Engineer: The target is the bacterial ribonuclease VapC: MAIIADAGGVYGLLNRRDSAHAKLRAAVEQARDRIVIPAPVLGEIDYLLRARIGTQALLRFLSDVQIGAFNVEPLTTNDLERCSALMAKYSNLDLGLNNASVVAIAERLHSRRILTVDERDFRAVVPSSGKPFRLLPADDSPG

The starting binder is a nanobody, numbered sequentially along its chain: QVQLQESGGGLVQPGGSLRLSCAASGTTVNIYAMGWYRQAPGKERELVASIHNDGSTKYAESVEGRFTISRDNVKNTLYLQMNSLKPEDTAMYYCRDVFLFSWGQGTQVTVSS

Modelled complex:
Amino acid sequence: MAIIADAGGVYGLLNRRDSAHAKLRAAVEQARDRIVIPAPVLGEIDYLLRARIGTQALLRFLSDVQIGAFNVEPLTTNDLERCSALMAKYSNLDLGLNNASVVAIAERLHSRRILTVDERDFRAVVPSSGKPFRLLPADDSPG
Amino acid sequence: QVQLQESGGGLVQPGGSLRLSCAASGTTVNIYAMGWYRQAPGKERELVASIHNDGSTKYAESVEGRFTISRDNVKNTLYLQMNSLKPEDTAMYYCRDVFLFSWGQGTQVTVSS
């Protein structure tokens, strides 16, 4: 079962100085599953890595994709229709395409696990399964 | 700081074999995904093989069937078994861990008669 990541989750994994880094690593290593990134999220990852660390961090991320640490998942037209519906339904959250795509991909891949450090949207959204998302690392914290 | 140290390179004749090792220094090594890269003079660094903690492996087409990547979880060591070596395999070989950014010094493999 895949883990669907937003940009903050990926950024925290790749920045050793991030306060969530150790917990993110532990969650990913324990899960033994592929991390899936919706393609629209790549733009935000690019921005965060280049702006906060530097271009070499982005090049490192692209190398990590090559080695198989992350799978980039393109959106289909059906995924975009689902994103539109989610953004309309949760307009009070001002849900953006990046977070909507995380939800849509999670639904399509039958995953309830989201790698994130920003819990607000993913706690509020009810996926099509009717069961809430499990947010890593927050929901897997051992202590 | 965790750093990776490559070893096991050397001079070998075509058709020969070598086993490269990659050991971590420090307290903890990421066991999520690791790989071997190589760089020949005048060429870009290329991925040779990778291994994921879900058990899957990936190989460059040029080495598939001849090279085998493996990990010893007890020794916390990554290996590359290289069989049927060709002169085209001559390169500096580097290991990489997904969550460590720095390249080590590498280990030289030279395939020559």
């Amino acid at each position: 079962m895949a883990i669907i990541a937003d940009a903050g989750g990926v950024y925290g994994l790749l920045n050793r100085r991030d306060s969530a880094h150790a917990k993110l690593r532990a969650a990913v290593e324990q899960a033994r599953d592929r991390i899936v990134i919706p393609a629209p999220v790549l733009g935000e990852i690019d921005y965060l890595l280049r702006a906060r660390i530097g271009t070499q961090a982005l090049l490192r991320f692209l190398s990590d994709v090559q080695i198989g640490a992350f799978n980039v998942e393109p959106l289909t037209t059906n995924d975009l229709e689902r994103c539109s519906a989610l953004m309309a339904k949760y307009s009070n959250l001002d849900l953006g395409l990046n977070n909507a795509s995380v939800v849509a991909i999670a639904e399509r891949l039958h995953s309830r696990r989201i790698l994130t450090v920003d819990e607000r949207d993913f706690r509020a959204v009810v996926p099509s399964s009717g069961k809430p998302f499990r947010l890593l690392p927050a929901d897997d914290s051992p202590g | 700081q965790v750093q990776l140290q490559e070893s096991g390179g050397g001079l070998v004749q075509p058709g020969g074999s070598l086993r490269l090792s990659c050991a971590a220094s420090g307290t903890t090594v990421n066991i999520y995904a690791m790989g071997w890269y190589r760089q020949a003079p005048g060429k870009e660094r290329e991925l040779v093989a990778s291994i994921h903690n879900d058990g899957s492996t990936k190989y460059a087409e040029s080495v598939e069937g001849r090279f085998t990547i493996s990990r010893d979880n007890v020794k916390n060591t990554l290996y590359l078994q290289m069989n049927s070596l060709k002169p085209e395999d001559t390169a500096m070989y580097y290991c990489r861990d997904v969550f460590l950014f720095s390249w080590g010094q590498g280990t030289q493999v030279t395939v020559s008669s």

Analyst: All the structures and binding changes here are computed predictions, and none is measured.

Engineer: The first design has L100I, in CDR3. What does that do?

Analyst: Leu100 has no lasting contact with the target. With isoleucine, predicted binding is stronger. The backbone at 100 now hydrogen bonds to target Arg60, and binder Arg96 and Phe101 also gain contacts there. The branched side chain may settle the loop against Arg60. This becomes the parent sequence.

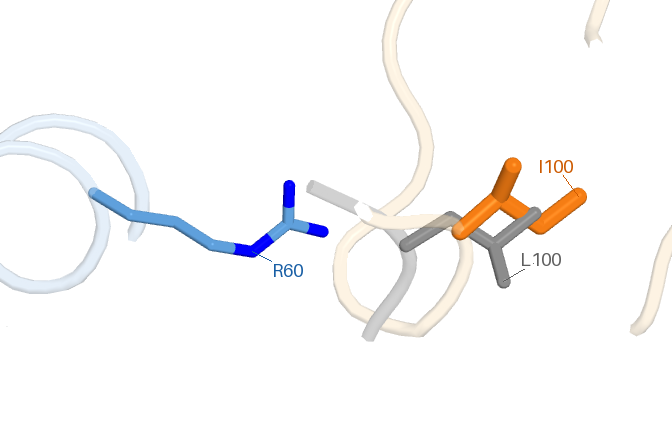
L100I beside target Arg60, with the old side chain gray, the new one orange and target residues blue. In every panel, a dashed line is a polar contact in that particular model; the text goes by what most predictions agree on, which may be fewer bonds.

Engineer: Next door, Phe101 lies against target Leu14, Arg16 and Arg60, with a backbone hydrogen bond to Arg60. What about F101I?

Analyst: The change is predicted to be harmful. Ile101 keeps the backbone bond but loses the packing, probably because it cannot span the same surface as a broad ring. Phe101 stays.

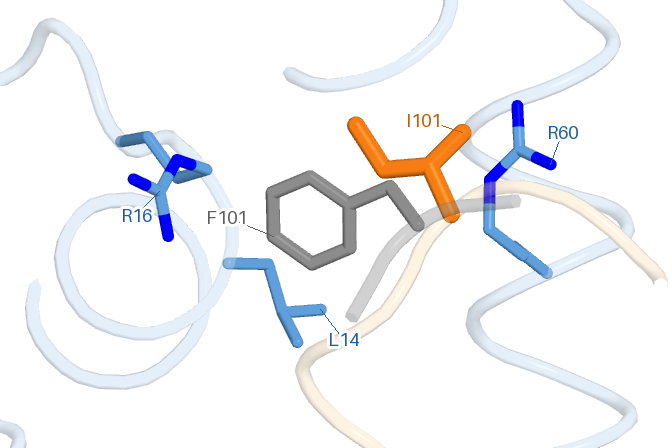
F101I with target Leu14, Arg16 and Arg60.

Engineer: In CDR1, Asn30 only grazes target Arg25 and Glu29. How does N30R fare?

Analyst: It is predicted to be harmless, with no real gain. Arg30 rests against Glu29 without forming a salt bridge, while CDR3 loses backbone hydrogen bonds to target Arg60. Those effects may cancel, and the parent sequence keeps Asn30.

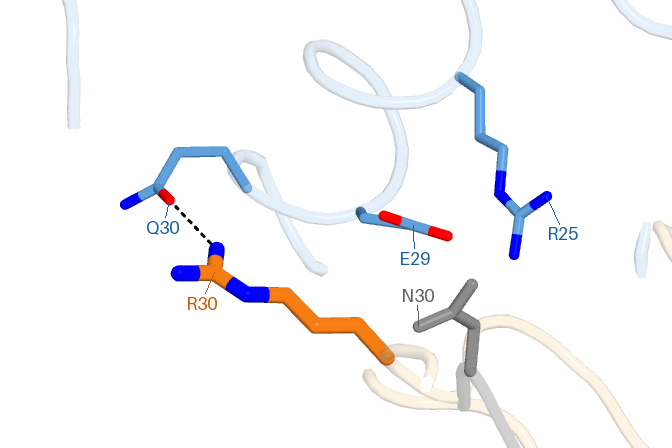
N30R with target Arg25, Glu29 and Gln30.

Engineer: And F99D? That CDR3 phenylalanine sits against target Leu13, His21 and Arg25.

Analyst: Predicted binding is much weaker, and no reliable bound arrangement emerges. Aspartate removes the ring and brings a charge toward a leucine, so the likely cost is lost hydrophobic contact. The change is dropped.

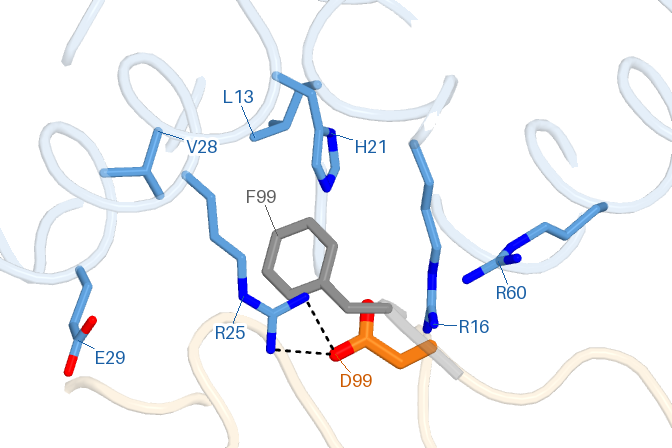
F99D with target residues including Leu13, His21 and Arg25.

Engineer: Binder Ala33, in CDR1, touches target Ala69. What happens with A33D?

Analyst: This is predicted to be very harmful, and the nanobody's placement becomes uncertain. A snug, nonpolar spot probably suits neither a larger side chain nor a charge that must shed its water. Ala33 remains.

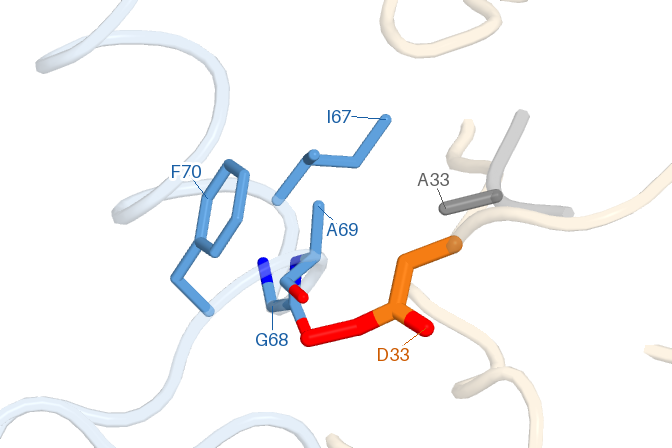
A33D with target Ile67, Gly68, Ala69 and Phe70.

Engineer: In CDR2, Asn53 hydrogen bonds to the backbone of target Glu29 and leans on Arg32. What does N53R give?

Analyst: Predicted binding is weaker. Arg53 bonds to the backbones of target Glu29 and Ala31, but its packing moves from Arg32 to Glu29, and binder Arg96 loses its bond to the Arg60 backbone. The longer side chain may disturb the wider fit, so it is not kept.

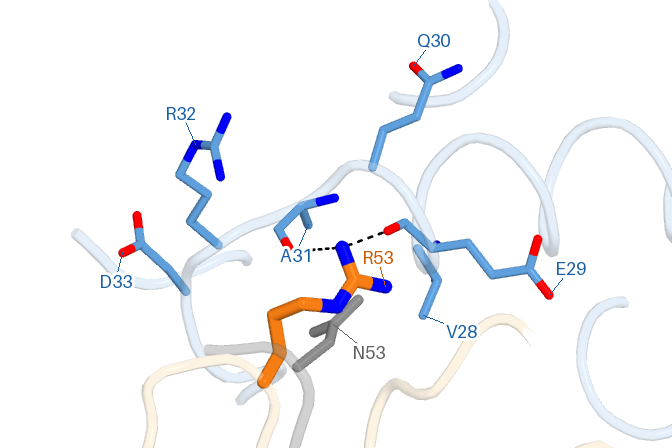
N53R with the target stretch from Val28 to Asp33.

Engineer: Its neighbor Asp54 now only skims target Arg32 and Arg34. How about D54R?

Analyst: The change is predicted to be very harmful, leaving no dependable model of the complex. Replacing a negative charge with a positive one near those arginines plausibly causes repulsion, even with little direct contact. Asp54 stays.

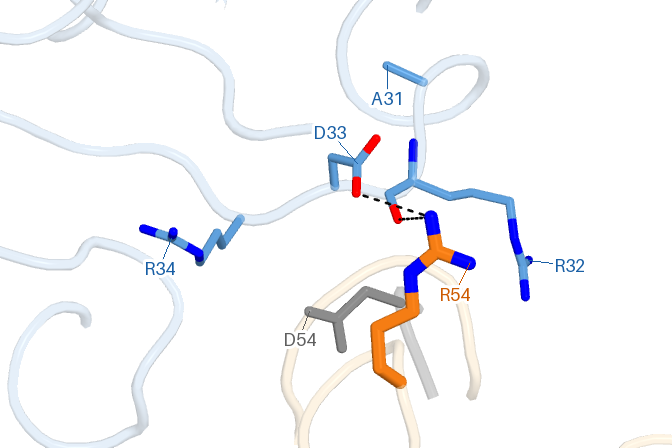
D54R with target Ala31, Arg32, Asp33 and Arg34.

Engineer: Binder Val29, in CDR1, makes no consistent contact with the target. Does V29N matter?

Analyst: It is predicted to be helpful and joins L100I in the parent sequence. Asn29 makes no consistent contact either, so the contacts don't explain the gain. An effect on loop shape is one possibility.

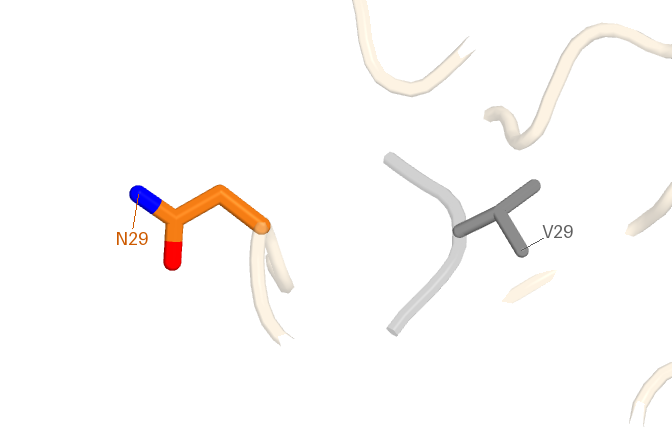
V29N, with the old binder laid onto the new pose and no target residue close enough to draw.

Engineer: Asp97, in CDR3, also has no steady hold on the target. What comes of D97Y?

Analyst: Predicted binding is much stronger. Tyr97 has no steady hold either, but CDR1 shifts. Binder Asn30 trades packing on target Glu29 for a bond to its backbone, and binder Tyr32 gains packing on Glu29 and a bond to the Asp33 backbone. Binder Tyr32 and Ala33 each give up a contact with target Ala69. The effect seems indirect, perhaps through how the loops sit together. D97Y enters the parent sequence.

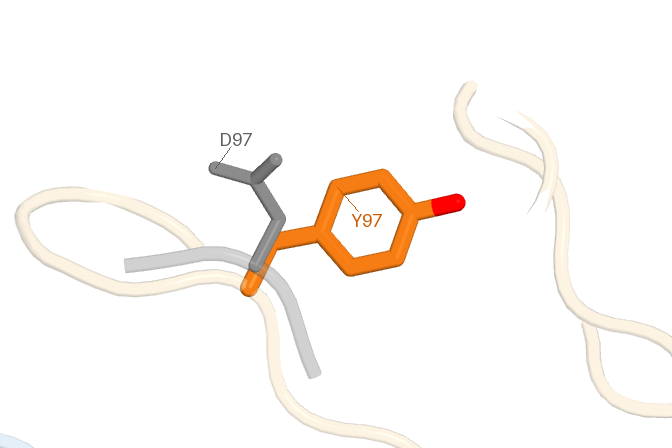
D97Y, with no target residue close enough to draw.

Engineer: Binder Tyr32 now nestles among target Val28, Glu29, Ile35 and Ala69, and bonds to the Asp33 backbone. What about Y32K?

Analyst: That is predicted to be harmful. Lys32 bonds to the backbones of target Val28, Ala31 and Asp33 and still touches Val28 and Ile35, but no longer covers Glu29 or Ala69. A flexible, charged chain probably fills this largely nonpolar patch less well than a ring. Tyr32 is retained.

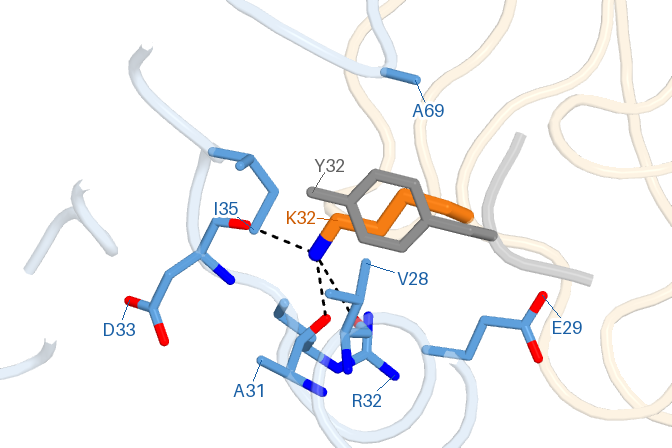
Y32K with target residues including Val28, Glu29, Asp33, Ile35 and Ala69.

Engineer: In this parent sequence, Phe99 contacts target Leu13, Val28 and Phe70, and its backbone bonds to Asp64. How does F99Y do?

Analyst: Predicted binding is far weaker. Tyr99 loses those contacts and lies against target Arg25 instead, while binder Tyr32, Tyr37 and Asn53 lose contacts too. The added hydroxyl seems not to fit the hydrophobic pocket, so the change is set aside.

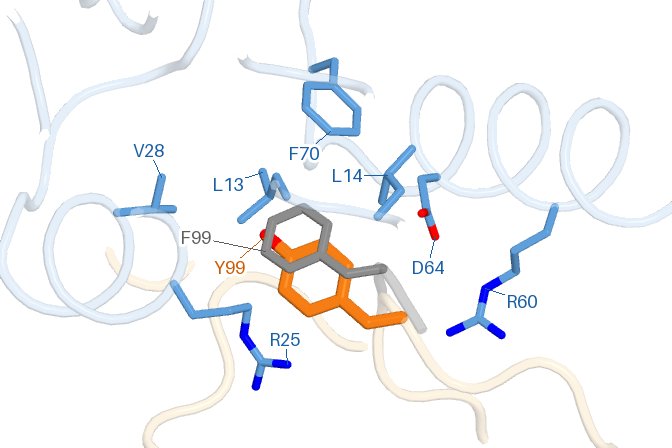
F99Y with target residues including Leu13, Arg25, Val28, Asp64 and Phe70.

Engineer: What does N53R do in the current parent sequence? Asn53 still bonds to the target's Glu29 backbone and touches Arg32.

Analyst: Here it is predicted to be very harmful. Arg53 bonds to the backbones of target Val28 and Glu29 and packs against Glu29 and Arg32. However, binder Tyr32, Leu47 and Ile100 lose packing on target Glu29, Ile67 and Leu14, respectively. Making room for arginine again appears to cost contacts elsewhere, and Asn53 stays.

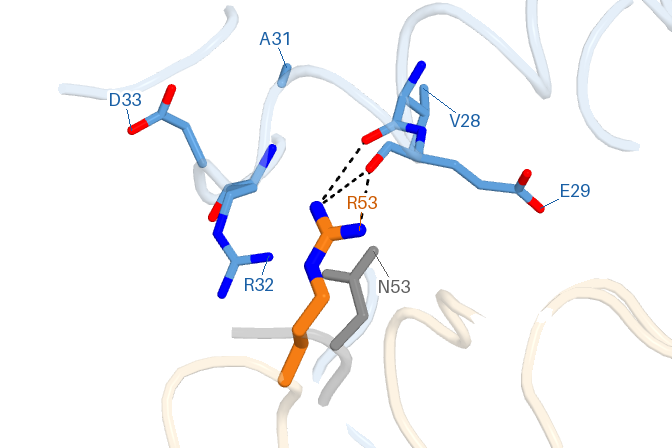
N53R with target Val28, Glu29, Ala31, Arg32 and Asp33.

Engineer: And F99L, where the binder's ring meets target Leu13, Val28 and Phe70?

Analyst: Predicted binding is much weaker. Leu99 keeps Leu13 but loses Val28, Phe70 and the backbone bond to Asp64, turning to target Arg25 instead. Taken with aspartate and tyrosine, this suggests the pocket needs phenylalanine's shape as well as its nonpolar character. Phe99 remains.

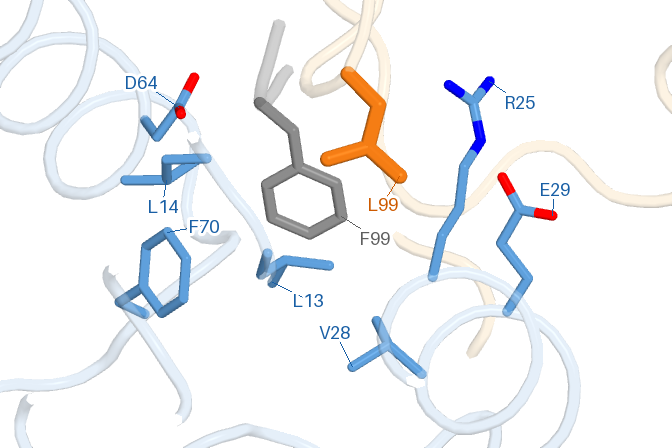
F99L with target residues including Leu13, Arg25, Val28, Asp64 and Phe70.

Engineer: Binder Ala33 is now only in faint contact with target Ile67 and Ala69. What about A33Y?

Analyst: The change is predicted to be harmful. Tyr33 bonds to the Ile67 backbone and covers Ile67, Gly68 and Ala69, but neighboring binder Tyr32 loses its contacts with target Glu29, Asp33 and Ala69. The bulk probably displaces that neighbor, so alanine is kept.

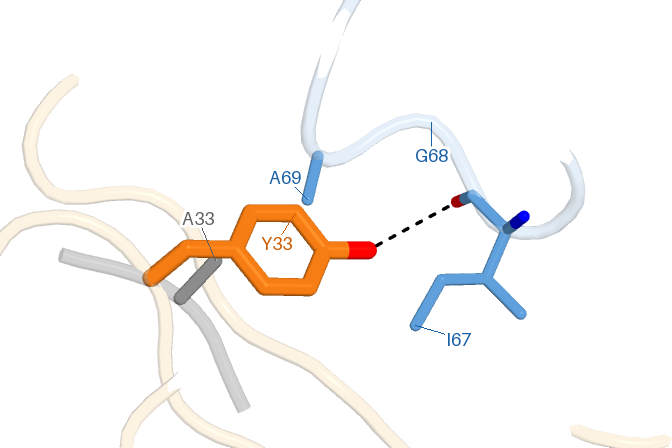
A33Y with target Ile67, Gly68 and Ala69.

Engineer: Met34, also in CDR1, just brushes target Ile67. How does M34L turn out?

Analyst: Predicted binding is weaker, and Met34 stays. Leucine brushes Ile67 in the same way, so the contacts offer no explanation. This position usually points into a nanobody's core, where a different shape might affect the loop's support.

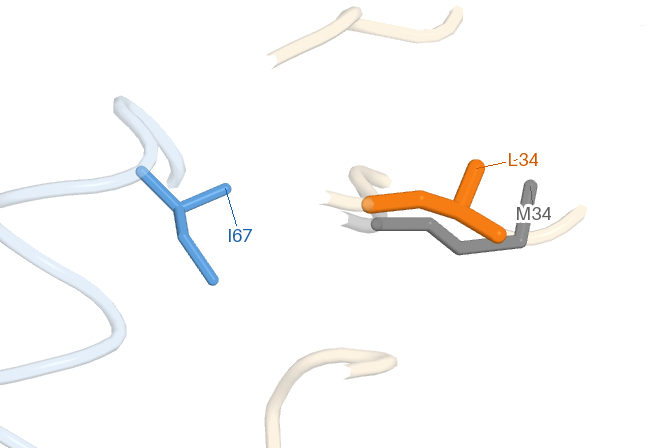
M34L with target Ile67.

Engineer: Binder Asn30 now hydrogen bonds to the backbone of target Glu29. What does N30S do?

Analyst: It is predicted to be harmful. Ser30 hardly reaches Glu29, binder Asn53 also loses its bond there, and Ile100 comes off target Leu14. Serine may be too short, whereas the longer arginine was tolerated in an earlier parent sequence. Asn30 is retained.

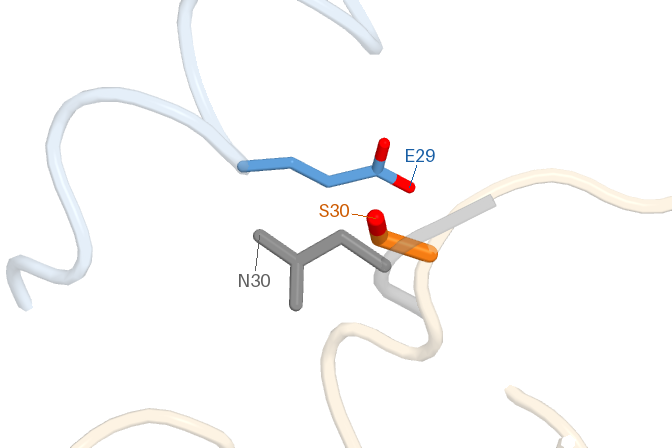
N30S with target Glu29.

Engineer: What about N53Y, replacing the asparagine that bonds to the target's Glu29 backbone and rests on Arg32?

Analyst: Predicted binding is far weaker, so it is dropped. Tyr53 bonds to the backbones of target Arg32, Asp33 and Arg34 and packs against Arg32 and Asp33. Yet it lets go of Glu29, as do binder Asn30 and Tyr32. As with arginine, a large side chain seems to gain local contacts at the expense of the overall fit.

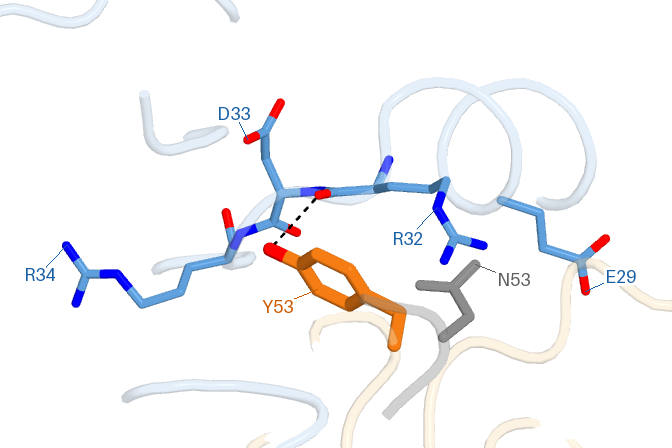
N53Y with target Glu29, Arg32, Asp33 and Arg34.

Engineer: Which design comes out best overall?

Analyst: The one carrying L100I, V29N and D97Y. Its predicted binding is much stronger than the starting binder's, and its interface is modelled with confidence.

Its sequence is: QVQLQESGGGLVQPGGSLRLSCAASGTTNNIYAMGWYRQAPGKERELVASIHNDGSTKYAESVEGRFTISRDNVKNTLYLQMNSLKPEDTAMYYCRYVFIFSWGQGTQVTVSS

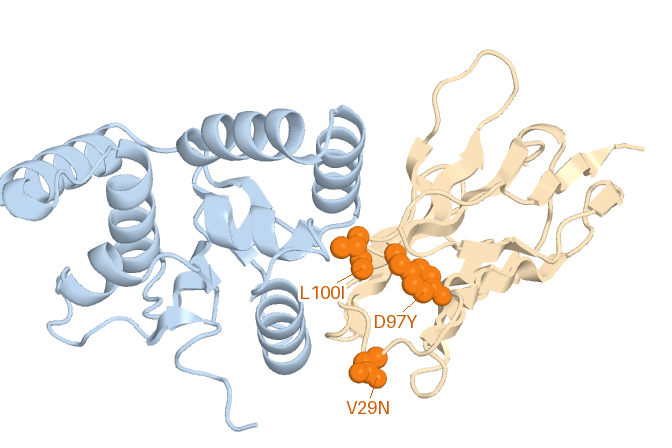
The final complex, with the target pale blue, the binder pale orange and the side chains that differ from the start as orange spheres.

Engineer: So what does this target want from a binder?

Analyst: The predictions favor well-fitted rings on its hydrophobic patches: binder Phe99 against target Leu13, Val28 and Phe70, and binder Tyr32 against Val28, Ile35 and Ala69. They favor asparagines at binder positions 30 and 53, bonding to the target's Glu29 backbone, and isoleucine at 100, which ends up against target Leu14 and Arg16. Binder Tyr37, Leu47, Ser50, Lys58, Arg96 and Val98 hold the target region from Arg60 to Ala69, including a salt bridge from Arg96 to Asp64, though none was varied.

With little or no direct contact in the best design, binder Asn29, Met34, Tyr97 and Phe101 are also preferred over the alternatives tried. The predictions argue against replacing Phe99 or Tyr32, adding bulk or charge at binder position 33, enlarging 53, shortening 30, or putting a positive charge at 54 beside the target's arginines. Extra contacts at one position are no gain when the rest of the interface pays for them.